# Substitutions in a minibinder against a plant BAG domain protein

The target is a BAG domain-containing protein from a flowering plant (Mesangiospermae), possibly a single domain of it. Its site is a helical surface that mixes nonpolar and charged side chains.

Target sequence: MAGVKDMAKVVLLEDPASKERKLEQMKRDQGITKACEAIAGVRAEVSKLAEKVSALESAVREGKKVADKEFVVLTELLMVQLLKLDSIEAEGEAKVQRRIEVRRVQSFVENWTH

Starting 79-residue minibinder: MKKEEKEAIEKKIEELEKYLEDYKDFLEFFIKFVKEVGEESEELKEILDEVEDKESIKLVLIKLIIPLIKILKKLLKKN

On the target, V72, T75, L78, M79, L82, L85, V102 and V109 form a largely nonpolar strip, bordered by charges such as D68, E76, D86, R99 and E110. The binder meets it mainly through its second helix. All structures and effects described here are computed predictions, and none has been confirmed by experiment.

Each mutant is made from the running best, initially the starting design. Substitutions always refer to the binder.

## I57V and L64Q

This pair is predicted to be very harmful, leaving no reliable bound arrangement. Binder I57 originally contacts target L82, L85, D86 and V102, while binder L64 rests against target T75, L78, M79 and V109. Valine shortens one side chain and glutamine makes the other polar, so either could be responsible.

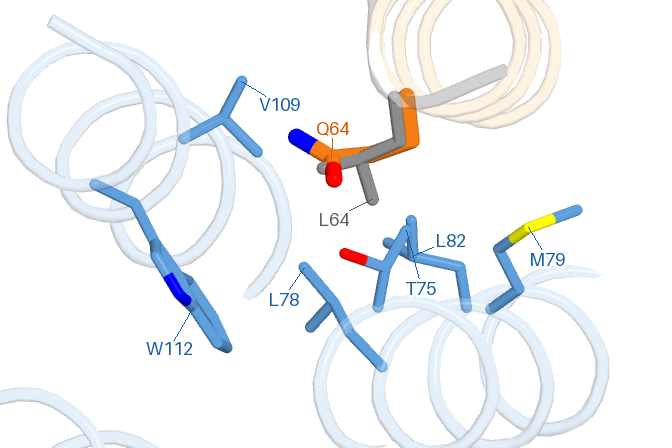
Binder L64Q, with the old side chain gray and the new one orange, beside target residues in blue, including L78, M79 and V109. Here and below, any dashes link polar atoms that lie close in one sampled model; the description keeps to bonds found in a majority of the models.

## L61V and L75Q

Predicted affinity falls. Binder L61 reaches target M79 and L82, but the shorter valine reaches only L82. Glutamine at binder position 75 merely grazes target D68 and K69, where leucine packed. New salt bridges to target D86, K95 and R99 apparently do not compensate.

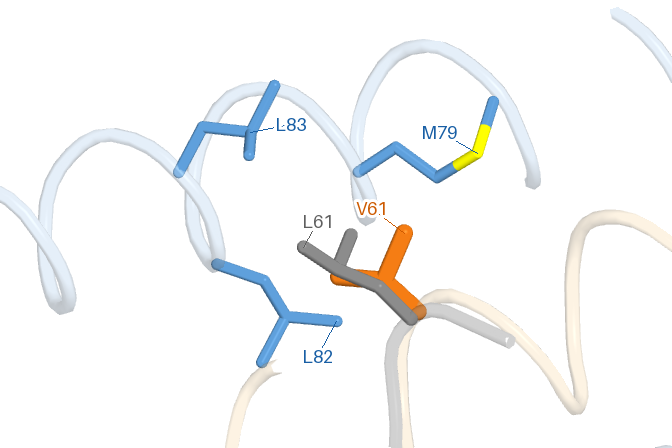
Binder L61V beside target M79, L82 and L83.

## I57M and I65L

Predicted affinity falls sharply, and the binder's placement becomes uncertain. Binder I57 sits by target L82, L85 and V102, and binder I65 against target M79. Both replacements stay nonpolar, which suggests that isoleucine's shape matters at one or both positions.

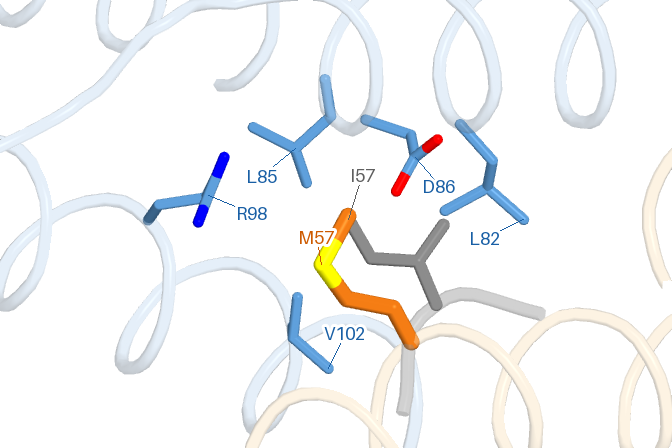
Binder I57M among target L82, L85, D86, R98 and V102.

## S56N and L68P

These substitutions are predicted to be severely harmful, with no dependable complex to inspect. Binder S56 only brushes target V102, whereas binder L68 covers target V72, T75 and M79. Proline lacks the backbone NH needed for helical hydrogen bonding, and a second one beside binder P67 may distort the helix.

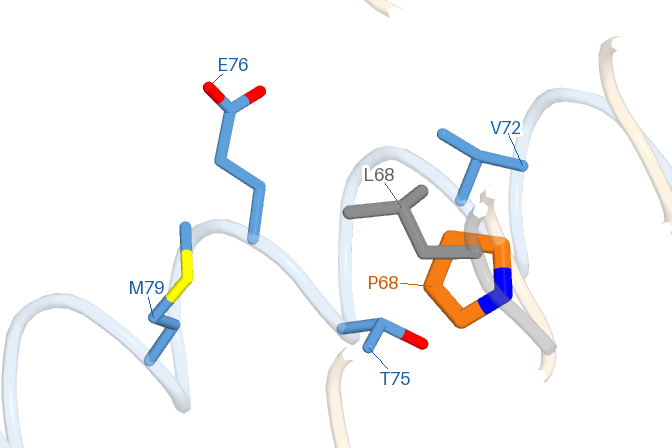
Binder L68P near target V72, T75, E76 and M79.

## L61W and K74H

The mutant loses predicted affinity. Tryptophan keeps leucine's contacts with target M79 and L82, adds L83 and hydrogen bonds to the M79 backbone. Histidine, shorter than lysine and mostly neutral, gives up the salt bridge to target D68. That loss may outweigh the added packing, though the bulky ring could carry its own cost.

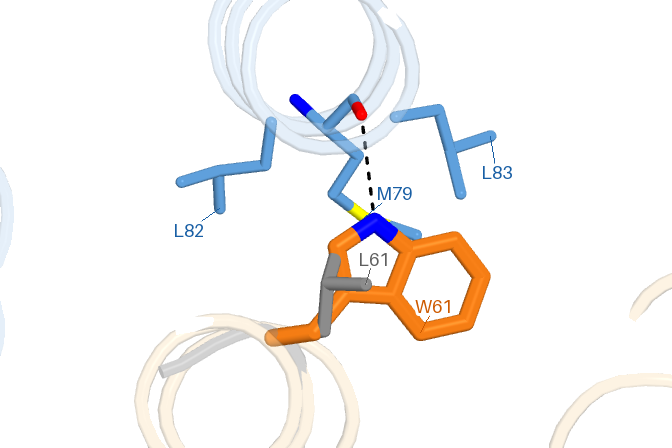
Binder L61W alongside target M79, L82 and L83.

## K58W and L61Y

This combination is predicted to be harmless, but brings no gain and is not kept. Binder W58 hydrogen bonds to target D86, which lysine scarcely reached, and binder Y61 adds target L83 to the M79 and L82 contacts. An aromatic ring seems to fit at binder position 61, yet extra contacts need not improve a design.

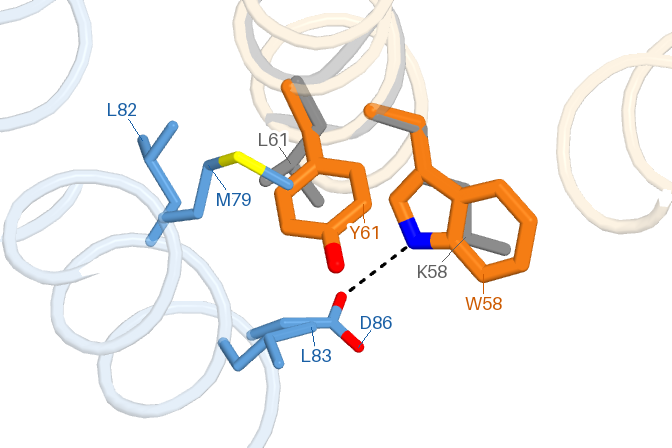
Binder L61Y and K58W with target M79, L82, L83 and D86.

## D53H and L64E

Predicted affinity falls steeply, and no convincing complex emerges. Histidine replaces the carboxylate that paired with target R99. Glutamate puts a charge where binder L64 met target L78, M79 and V109. Burying a charge without a partner is usually costly, making it the likelier cause.

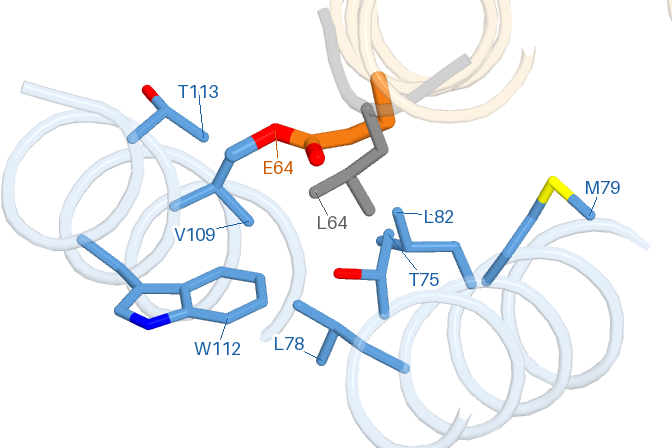
Binder L64E facing target T75, L78, M79 and V109.

## E5D and L64H

The predicted effect is again very harmful, and the binder cannot be placed reliably. Aspartate keeps the charge that binder E5 offered target K69, with less reach. Histidine is the more drastic change, bringing a polar ring to leucine's nonpolar surroundings.

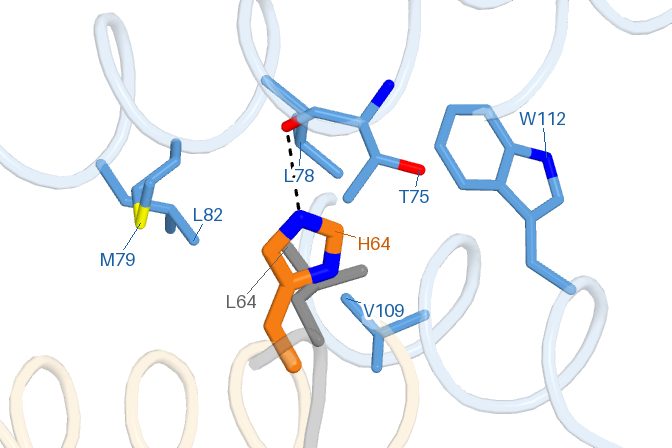
Binder L64H amid target L78, M79, V109 and W112.

## L64N and I65Q

A large fall in predicted affinity follows, with no trustworthy bound structure. Binder L64 and I65 both lean on target M79. Turning both into amides probably strips nonpolar cover from the middle of the site.

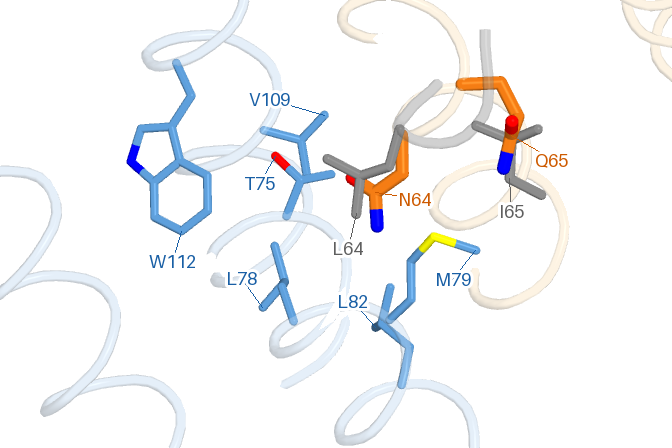
Binder L64N and I65Q near target T75, L78, M79 and V109.

## I65M and L68N

Together these are predicted to be harmful. Methionine preserves isoleucine's contact with target M79. Asparagine keeps target V72 and hydrogen bonds to T75, but loses leucine's reach to M79. Binder K74 and L75 also stop packing against target D68, so this end of the interface may loosen. The starting design remains the running best.

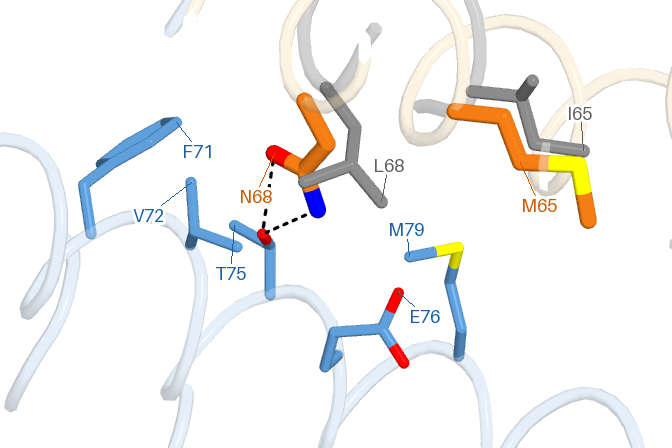
Binder L68N and I65M beside target V72, T75, E76 and M79.

## K74R and L75I

Predicted affinity rises, and this mutant becomes the running best. Arginine retains lysine's salt bridge to target D68, though not its packing. Isoleucine contacts target D68, where leucine also touched K69. Both substitutions conserve side-chain character, and the contacts do not explain the gain.

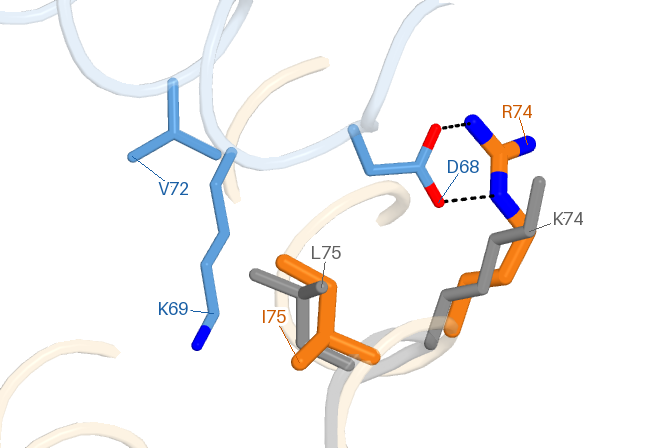
Binder L75I and K74R with target D68, K69 and V72.

## Y19M and L68E

The pair is predicted to be helpful and is carried forward. Binder position 19, in the first helix, has no consistent target contact before or after. Binder E68 keeps target V72 and T75 but trades M79 for E76, bringing like charges together. Elsewhere, binder K58 gains a salt bridge to target D86. The benefit could be indirect, and neither substitution can be credited alone.

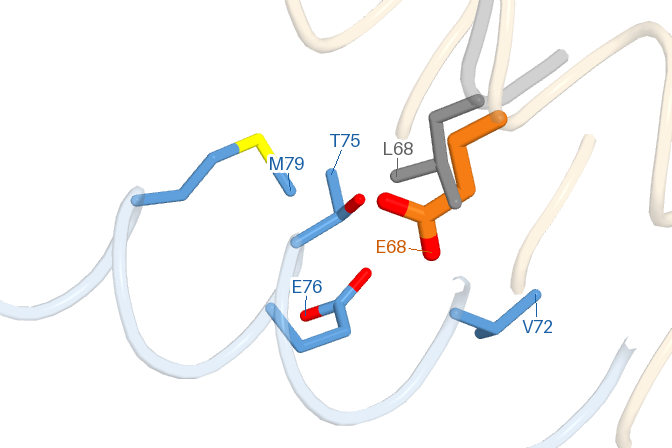
Binder L68E next to target V72, T75, E76 and M79.

## L64F and I75K

Predicted affinity falls far below that of the running best, and the binding geometry is unresolved. In the running best, binder L64 touches target T75, L78, M79, V109 and W112, a space where phenylalanine may be too bulky. Lysine meanwhile replaces a nonpolar contact with target D68 and could contribute too.

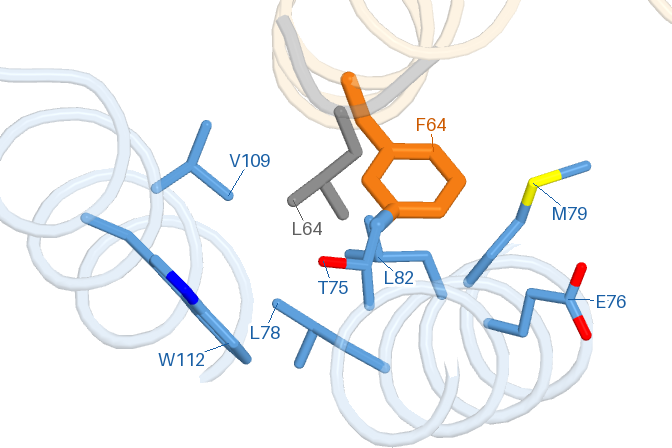
Binder L64F among target T75, L78, M79, V109 and W112.

## P67F and I71L

These substitutions are predicted to be helpful, and both join the running best. Binder P67 hardly reaches target T113, whereas phenylalanine lies against both W112 and T113. Binder L71 keeps isoleucine's contacts with target D68 and V72 and adds target F71. Wider packing, and perhaps a more regular helix without proline, may outweigh the contacts lost at binder positions 64 and 68.

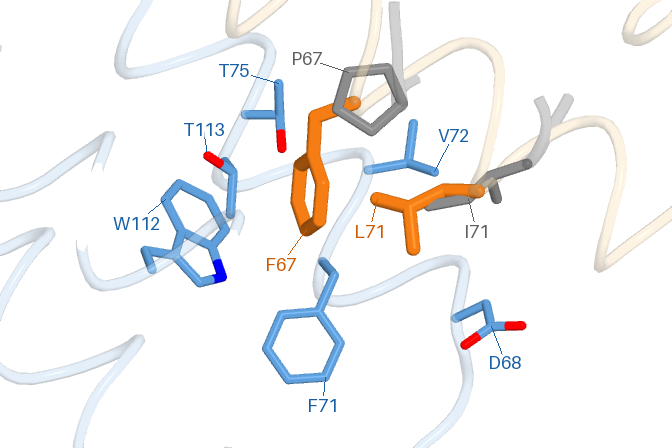
Binder I71L and P67F with target D68, F71, V72, W112 and T113.

## S56T and V60T

Predicted affinity holds about level, so the running best is unchanged. Binder T56 packs against target V102 and Q106, where serine only skimmed V102. Binder T60, similar in shape to valine, keeps target L82 and V109 but loses Q106. The two changes may each be minor, or they may cancel.

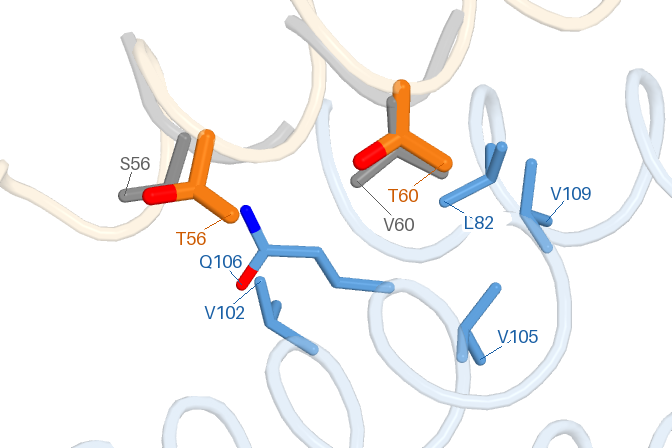
Binder V60T and S56T near target L82, V102, Q106 and V109.

## E50Q and E68K

This pair is predicted to be harmful. Binder K68 turns the like-charge approach to target E76 into a salt bridge, but loses contact with target V72, and binder K12 loses its own bridge to E76. Binder Q50 also gives up glutamate's bridges to target K95 and R98. The new charge pair seems not to repay these losses.

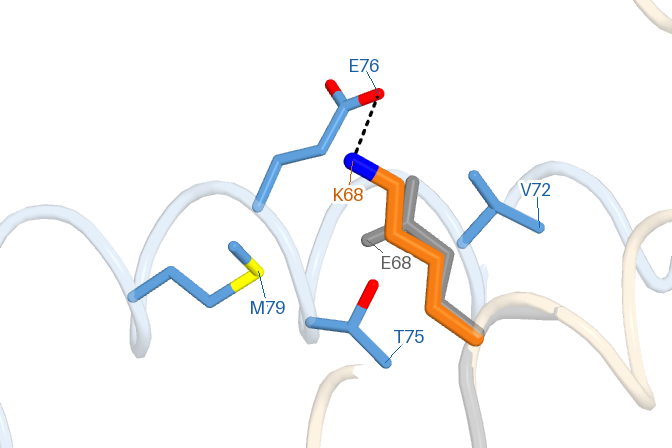
Binder E68K beside target V72, T75, E76 and M79.

## L64M and L72I

Here predicted affinity falls. Methionine keeps leucine's contacts with target T75, L78, M79 and V109 and adds W112, while binder position 72 still touches target V72. The contacts offer no clear cause, though methionine's flexibility or isoleucine's lower helix preference might matter.

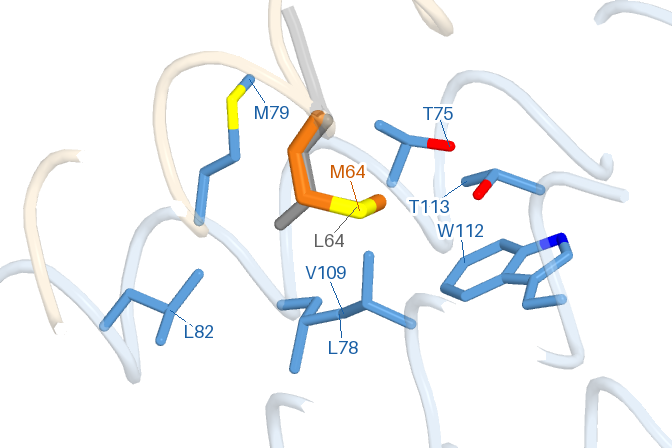
Binder L64M amid target T75, L78, M79, V109 and W112.

## K54N and L71S

The substitutions are predicted to be harmful and are not kept. Binder K54 forms a salt bridge and a backbone hydrogen bond with target D86. Asparagine loses both, although it removes a like charge near target R98. Serine barely reaches target D68 and V72 and loses F71, all of which leucine covered. Either loss could explain the fall.

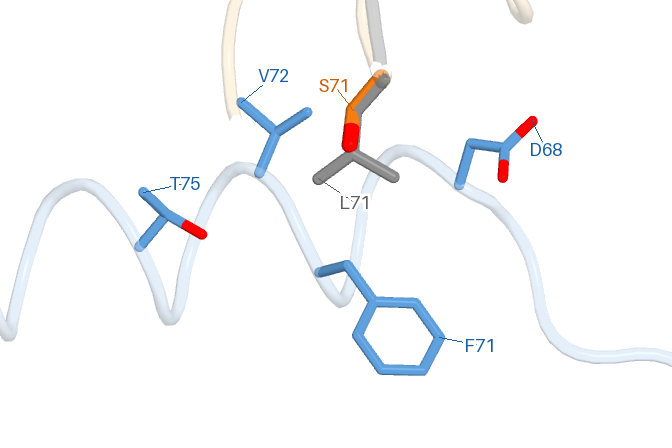
Binder L71S near target D68, F71, V72 and T75.

## The final design and what this target wants

The best design overall is the mutant that adds P67F and I71L to Y19M, L68E, K74R and L75I. Its predicted affinity is far above that of the start, and its interface is modelled with confidence.

Final sequence: MKKEEKEAIEKKIEELEKMLEDYKDFLEFFIKFVKEVGEESEELKEILDEVEDKESIKLVLIKLIIFEIKLLKRILKKN

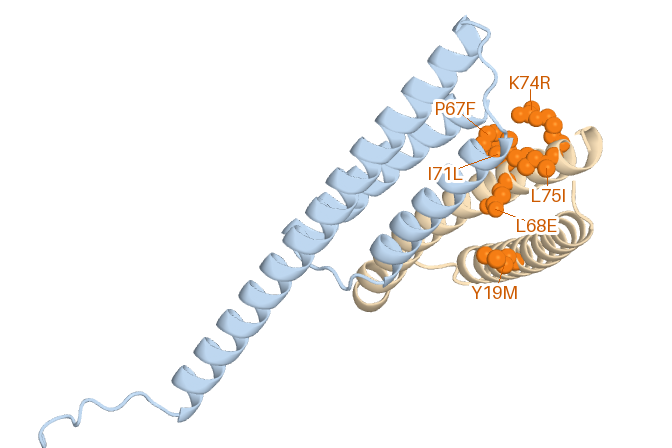
The whole final complex, with the target pale blue, the binder pale orange and side chains that differ from the start as orange spheres.

The predictions favor a nonpolar helical face in which binder I57, V60, L61 and L64 cover the strip around target M79, L82 and V109. Leucine at 64 has the strongest support, since every mutant replacing it fares worse, and both mutants replacing I57 fare much worse. Threonine at 60 and tyrosine at 61 appear tolerated. Binder F67 and L71 together extend the packing to target W112, T113 and F71.

Around that face, the predictions favor complementary charges: binder E50 and D53 toward target K95, R98 and R99, binder K54 toward target D86, and binder R74, with I75 beside it, toward target D68. Binder position 68 accepts glutamate despite nearby target E76, so charge matching alone is an incomplete guide.

Because the substitutions come in pairs, single-position rules remain inferences. With that caution, the predictions argue against polar, charged or aromatic side chains at binder position 64, smaller ones at 61 and 71, an added proline in the binding helix, and giving up the bordering salt bridges.